Designing a nanobody against an SCP domain-containing protein

The starting design is a 115-residue nanobody that sits against a largely helical face of its target, an SCP domain-containing protein from Phytophthora kernoviae. Every structure and every effect on binding here is computed, not measured.

Target sequence: MVIGMRNLMALACAALLAGAQAQVVNFRQELLDAVNAERKAQSLDPFCLNELLMDAAQVQANDMAENNFIKSAGSDGSTPEKRAKAQGFDGALVTEVVGAGYRSAESIIAAWTKSASAKKAIFGKFTVMGPGYTFDKTRKFVHFWAVDFAQGECGNATSTGVGGSGSLDSDVT

Starting nanobody: QVQLQESGGGLVQAGGSLRLSCAVSGITVSIATMYWYRQAPGKQRELVAIIYRGGVTYYADSAKGRFTISRDNTKNTVYLQMDNLKPEDTAVYYCNALRGGQNYWGQGTQVTVSS

Numbering is sequential along each chain, not by an antibody scheme. In the binder's CDR1, T33 hydrogen-bonds to target Q87. In CDR2, Y52 rests on target V59 and A86, Y58 lies against target D76, and R53 forms a salt bridge with target D55 while touching L52 and Q87. In CDR3, L98 leans on target D55 and Q58, R99 pairs with target E51, and the backbone of G100 and G101 bonds to target R28, E51 and D55. From the framework, Y37 meets target E66, while Q44 and R45 reach the target loop bearing T138 and R139.

Each trial makes a replacement in the best binder so far, called the reference.

Problem 1. True or false: Y52→D changes predicted binding very little.

Solution. False; predicted binding deteriorates sharply. The tyrosine covers target V59 and A86, whereas the aspartate variant cannot be placed reliably. A short, charged side chain probably suits this nonpolar patch badly.

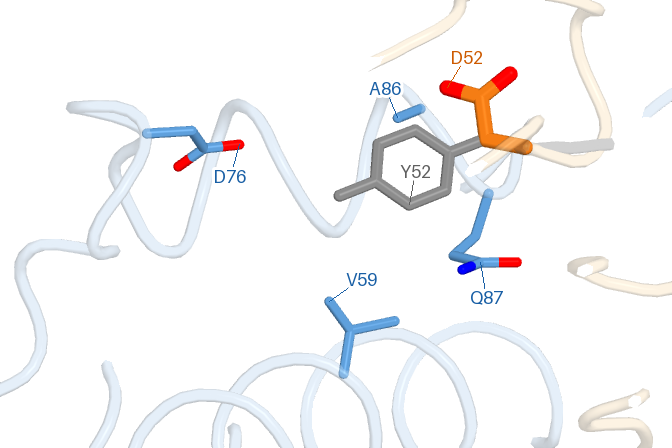
Y52→D laid onto the earlier pose, with the old side chain gray, the new one orange and target V59, D76, A86 and Q87 blue. These views use one predicted model apiece and draw its polar contacts as dashes; a bond that most other predictions lack is treated as absent in the text.

Problem 2. Can Y52→S be regarded as beneficial for engaging the target?

Solution. No, it is predicted to be highly detrimental. Again no dependable pose emerges. Serine is neutral, so losing the ring's contact with target V59 and A86 is a likelier shared cause than charge.

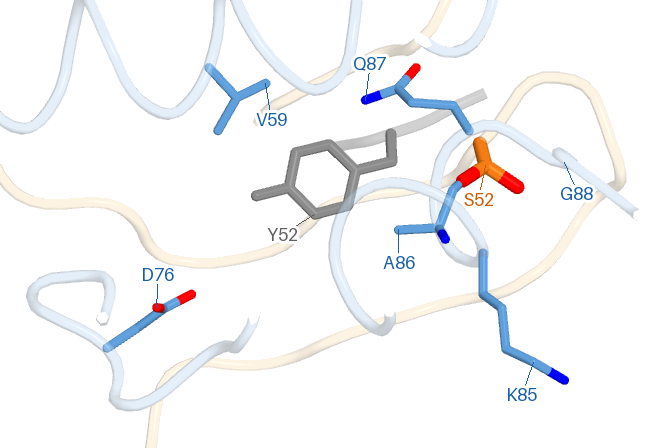
Y52→S beside target V59, A86 and Q87.

Problem 3. How does T33→V, in CDR1, look for binding?

Solution. Poor; modelled binding deteriorates. Valine resembles threonine in shape but lacks its hydroxyl. The hydrogen bond to target Q87 gives way to contact with target V59 and the binder shifts, suggesting that the polar link is worth more.

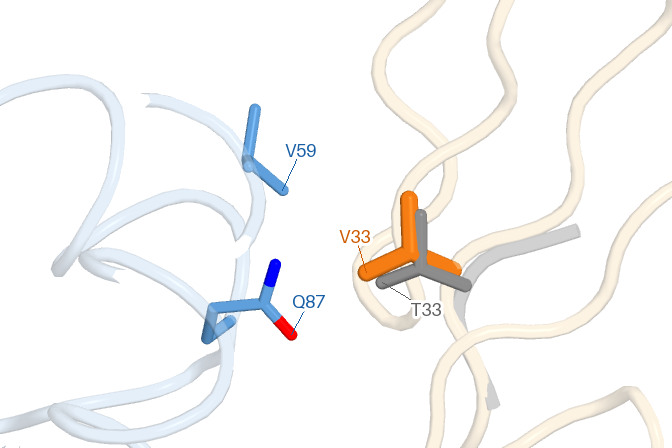
T33→V with target V59 and Q87.

Problem 4. Does Y35→H, in CDR1, strengthen binding?

Solution. Yes, it strengthens predicted binding, and this variant becomes the reference. Tyrosine only grazes target V59 and N62, and histidine makes no lasting contact, so the contacts do not explain the gain. The binder does resettle, perhaps because the smaller ring gives it room.

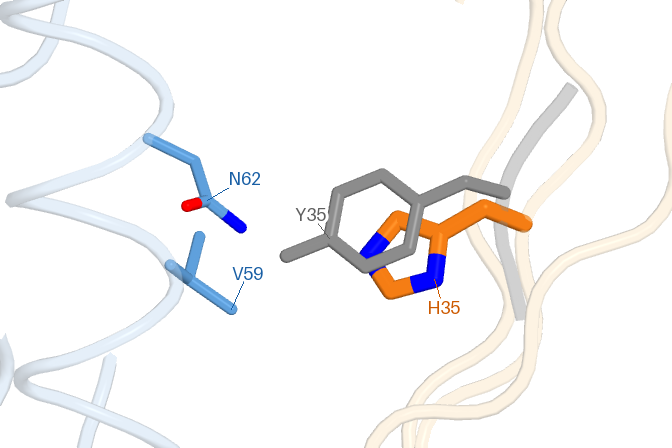
Y35→H with target V59 and N62.

Problem 5. How is the thermodynamic favourability of binding affected by G101→N, in CDR3?

Solution. It is predicted to fall steeply. Glycine's backbone bonds to target R28 and D55 disappear, and asparagine lies against target F27 in an altered pose. The binder also loses hydrogen bonds to target E51, E66 and T138. A new salt bridge from R45 to target E66 and added packing on target A86 and Q87 do not compensate. The original loop arrangement may leave no space for a side chain.

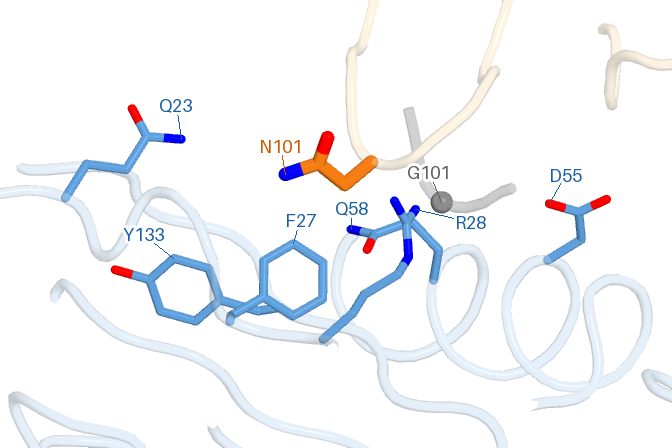
G101→N among target F27, R28 and D55.

Problem 6. If we swap in G100→T next door, does the binder hold on any differently?

Solution. Yes, its predicted hold weakens. Threonine keeps the backbone bond to target D55 but merely presses against target E51, to which glycine hydrogen-bonds. The binder moves, and its R53 loses the salt bridge to target D55. A branched side chain may crowd this turn.

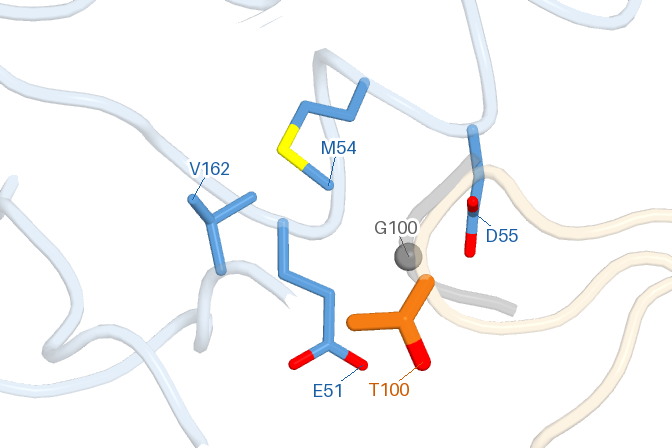
G100→T near target E51, M54 and D55.

Problem 7. True or false: compared with the reference, R53→S in CDR2 changes binding very little.

Solution. False; computed binding deteriorates. In the reference, arginine pairs with target E51 and D55 and lies along target L52 and Q87. Serine offers only a hydrogen bond to the backbone of target Q87, and as the pose changes, binder G100 loses its bond to target E51. Both reach and positive charge seem useful beside this acidic patch.

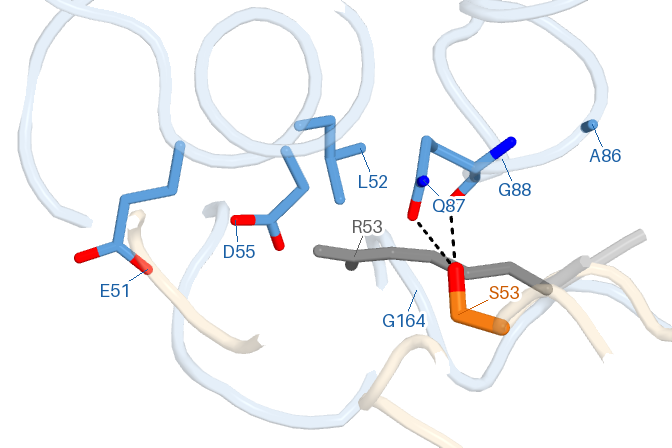
R53→S with target E51, L52, D55 and Q87.

Problem 8. Can Y52→M be regarded as beneficial?

Solution. No, it is computed to be strongly detrimental. Methionine still touches target A86 but not V59, and the hydrogen bonds from binder Y37 to target E66 and binder Q44 to target T138 vanish. Taken with aspartate and serine, this suggests a need for tyrosine's broad ring, beyond simple hydrophobicity.

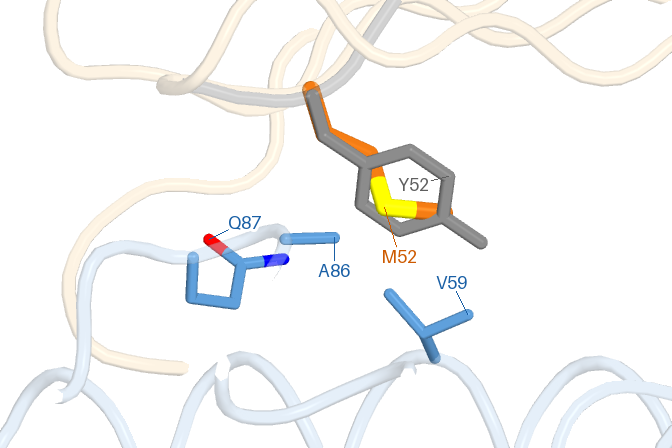
Y52→M beside target V59, A86 and Q87.

Problem 9. How does R53→L look for binding?

Solution. Very poor; predicted binding falls a long way, and no trustworthy pose is found. Leucine could in principle mimic arginine's packing against target L52, but not its salt bridges to target E51 and D55. As with serine, the missing long, charged side chain is a plausible cause.

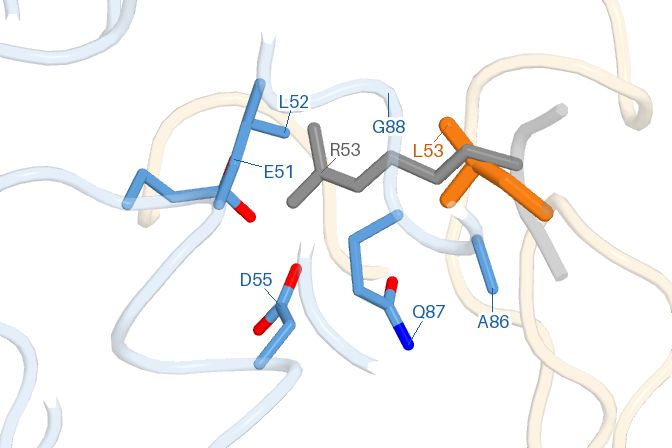
R53→L with target E51, L52, D55 and Q87.

Problem 10. Does G26→A, in CDR1, strengthen binding?

Solution. No, predicted binding stays about the same. Glycine just brushes target D171, and alanine has no persistent partner. The position appears peripheral, and the reference keeps glycine.

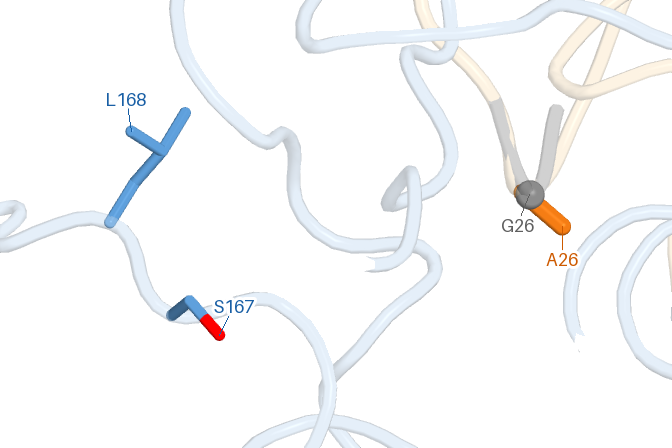
G26→A near target S167 and L168.

Problem 11. How does Y58→R, in CDR2, affect the favourability of binding?

Solution. It goes up in the prediction, and the replacement joins H35 in the reference. Tyrosine simply rests on target D76. Arginine keeps that contact, forms salt bridges with target D63 and D76, and hydrogen-bonds to target S75. A flexible, positive side chain suits this acidic area, though the trial cannot separate charge from shape.

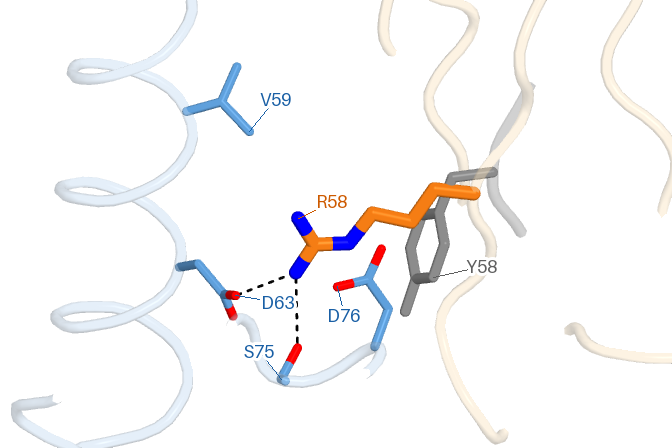
Y58→R among target D63, S75 and D76.

Problem 12. If we swap in G101→H, does the binder hold on any differently?

Solution. Yes, it is predicted to lose much of its hold. Where glycine's backbone bonds to target R28 and D55, histidine yields no reliable pose to inspect. Together with asparagine, it suggests that this spot depends on glycine's small size or backbone freedom.

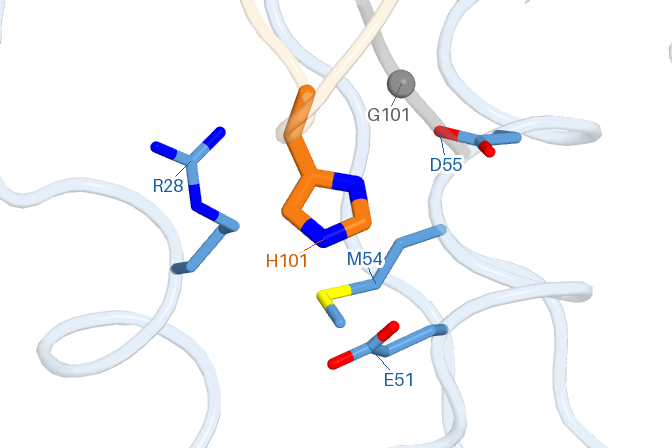
G101→H near target R28, E51 and D55.

Problem 13. True or false: Q102→E, in CDR3, changes binding very little.

Solution. True, as computed, so the reference keeps glutamine. That residue has no stable partner, whereas glutamate forms a salt bridge with target R28, and binder Y37 gains contact with target E66. The cost of stripping water from the charges may cancel the benefit of pairing them.

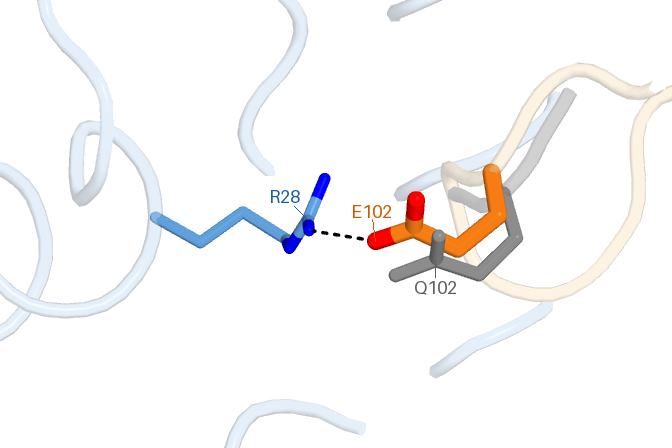
Q102→E with target R28.

Problem 14. Can T33→Y be regarded as beneficial for engaging the target?

Solution. No, the prediction is that it does great harm. Threonine hydrogen-bonds to target Q87, while the tyrosine variant has no convincing placement. Tyrosine also carries a hydroxyl, but at the end of a bulky ring. With valine in mind, this position seems to need both small size and polarity.

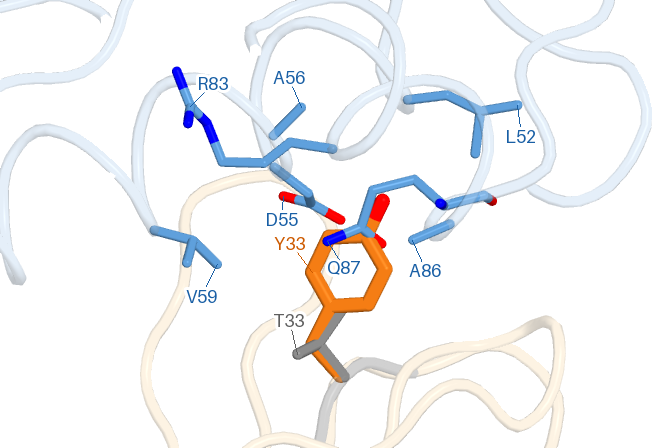
T33→Y laid onto the earlier pose, near target D55, V59 and Q87.

Problem 15. How does G54→K, in CDR2, look for binding?

Solution. Promising: modelled binding improves, and K54 is carried forward with H35 and R58. Lysine preserves glycine's backbone bond to the backbone of target A86 and adds packing against target A86 and G88, where a helix gives way to a loop. Binder V56 now touches target A86, and binder R58 settles against target D63 while losing its salt bridge to target D76. The extra packing plausibly accounts for the gain.

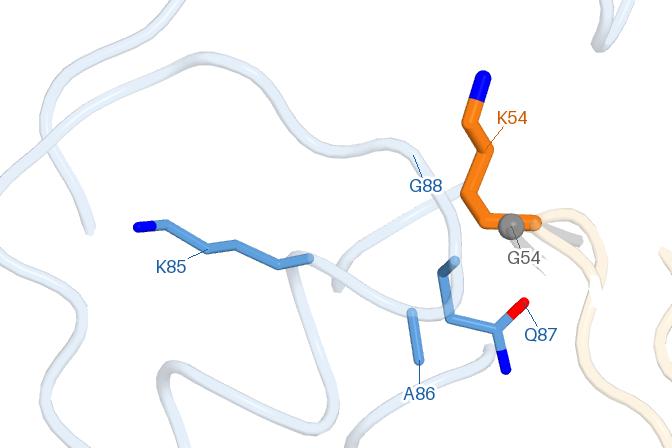
G54→K beside target K85, A86, Q87 and G88.

Problem 16. Does K54→W strengthen binding?

Solution. No, predicted binding gets much weaker. Tryptophan retains the backbone bond and the contact with target G88 but no longer packs against target A86. Binder R58 regains its salt bridge to target D76 and loses its packing on target D63. The rigid ring may fit less well than a flexible chain, although these modest changes hardly explain so large a drop.

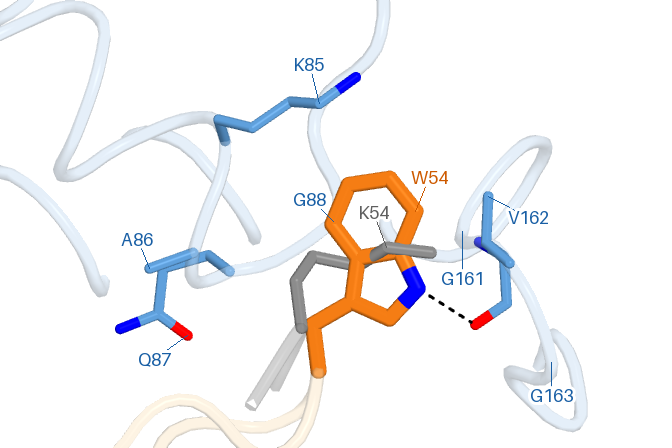
K54→W near target A86, G88 and V162.

Problem 17. How is the favourability of binding affected by G100→S?

Solution. It is essentially unaffected in the prediction, and glycine stays. Serine keeps the backbone bond to target D55 and adds a hydrogen bond and packing with target E51, for no net gain. Given the earlier result with threonine, the position appears to accept a small side chain more readily than a branched one.

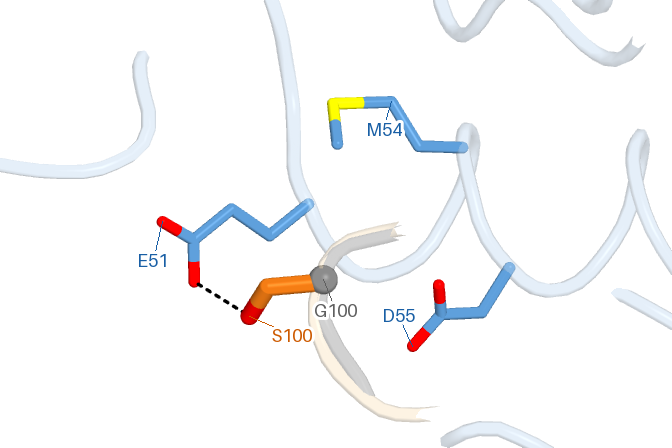
G100→S with target E51, M54 and D55.

Problem 18. If we swap in R58→M, does the binder hold on any differently?

Solution. Not really; its predicted hold is much as before, and arginine stays. Methionine gives up the salt bridge and packing with target D63 and the hydrogen bond to target S75, resting only on target D76 in a shifted pose. Charge therefore seems dispensable here. A flexible, unbranched chain, which both residues have and tyrosine lacks, may be what matters.

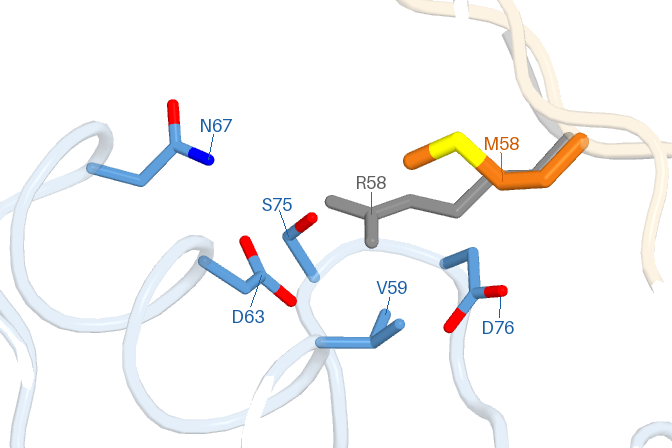
R58→M among target D63, S75 and D76.

The best design overall carries Y35→H, G54→K and Y58→R. It is predicted to bind far better than the starting design, and its interface is modelled with confidence.

Final nanobody: QVQLQESGGGLVQAGGSLRLSCAVSGITVSIATMHWYRQAPGKQRELVAIIYRKGVTRYADSAKGRFTISRDNTKNTVYLQMDNLKPEDTAVYYCNALRGGQNYWGQGTQVTVSS

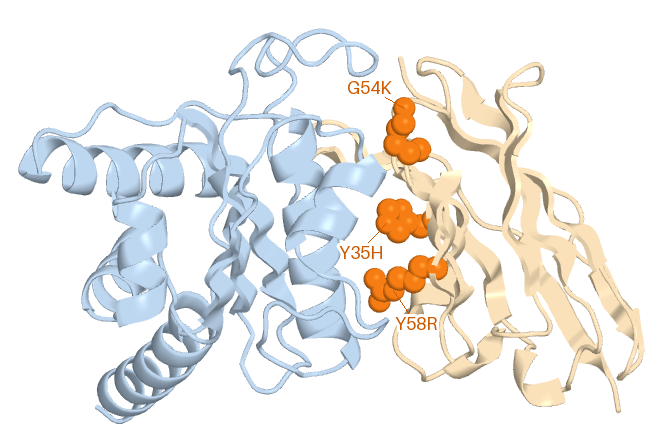
The whole final complex, with the target pale blue, the binder pale orange and the side chains from Y35→H, G54→K and Y58→R as orange spheres.

What, then, does this target want from a binder? At the centre, the predictions favour tyrosine at binder position 52 over target V59 and A86, arginine at 53 beside target D55, and a small, polar threonine at 33 for target Q87. In CDR3 they favour glycine at 101, whose backbone meets target R28 and D55, and glycine or serine at 100. Binder Q44, V56 and L98 also contact the target, but their preferences are untested.

Around that centre, the predictions favour histidine over tyrosine at binder position 35, lysine at 54 against target A86 and G88, and a flexible chain such as arginine or methionine at 58. They argue against removing the ring at 52 or the long, charged chain at 53, against valine or tyrosine at 33, and against branching at 100, added bulk at 101 or tryptophan at 54. An extra salt bridge or hydrogen bond, as at 102 or 100, does not by itself improve predicted binding.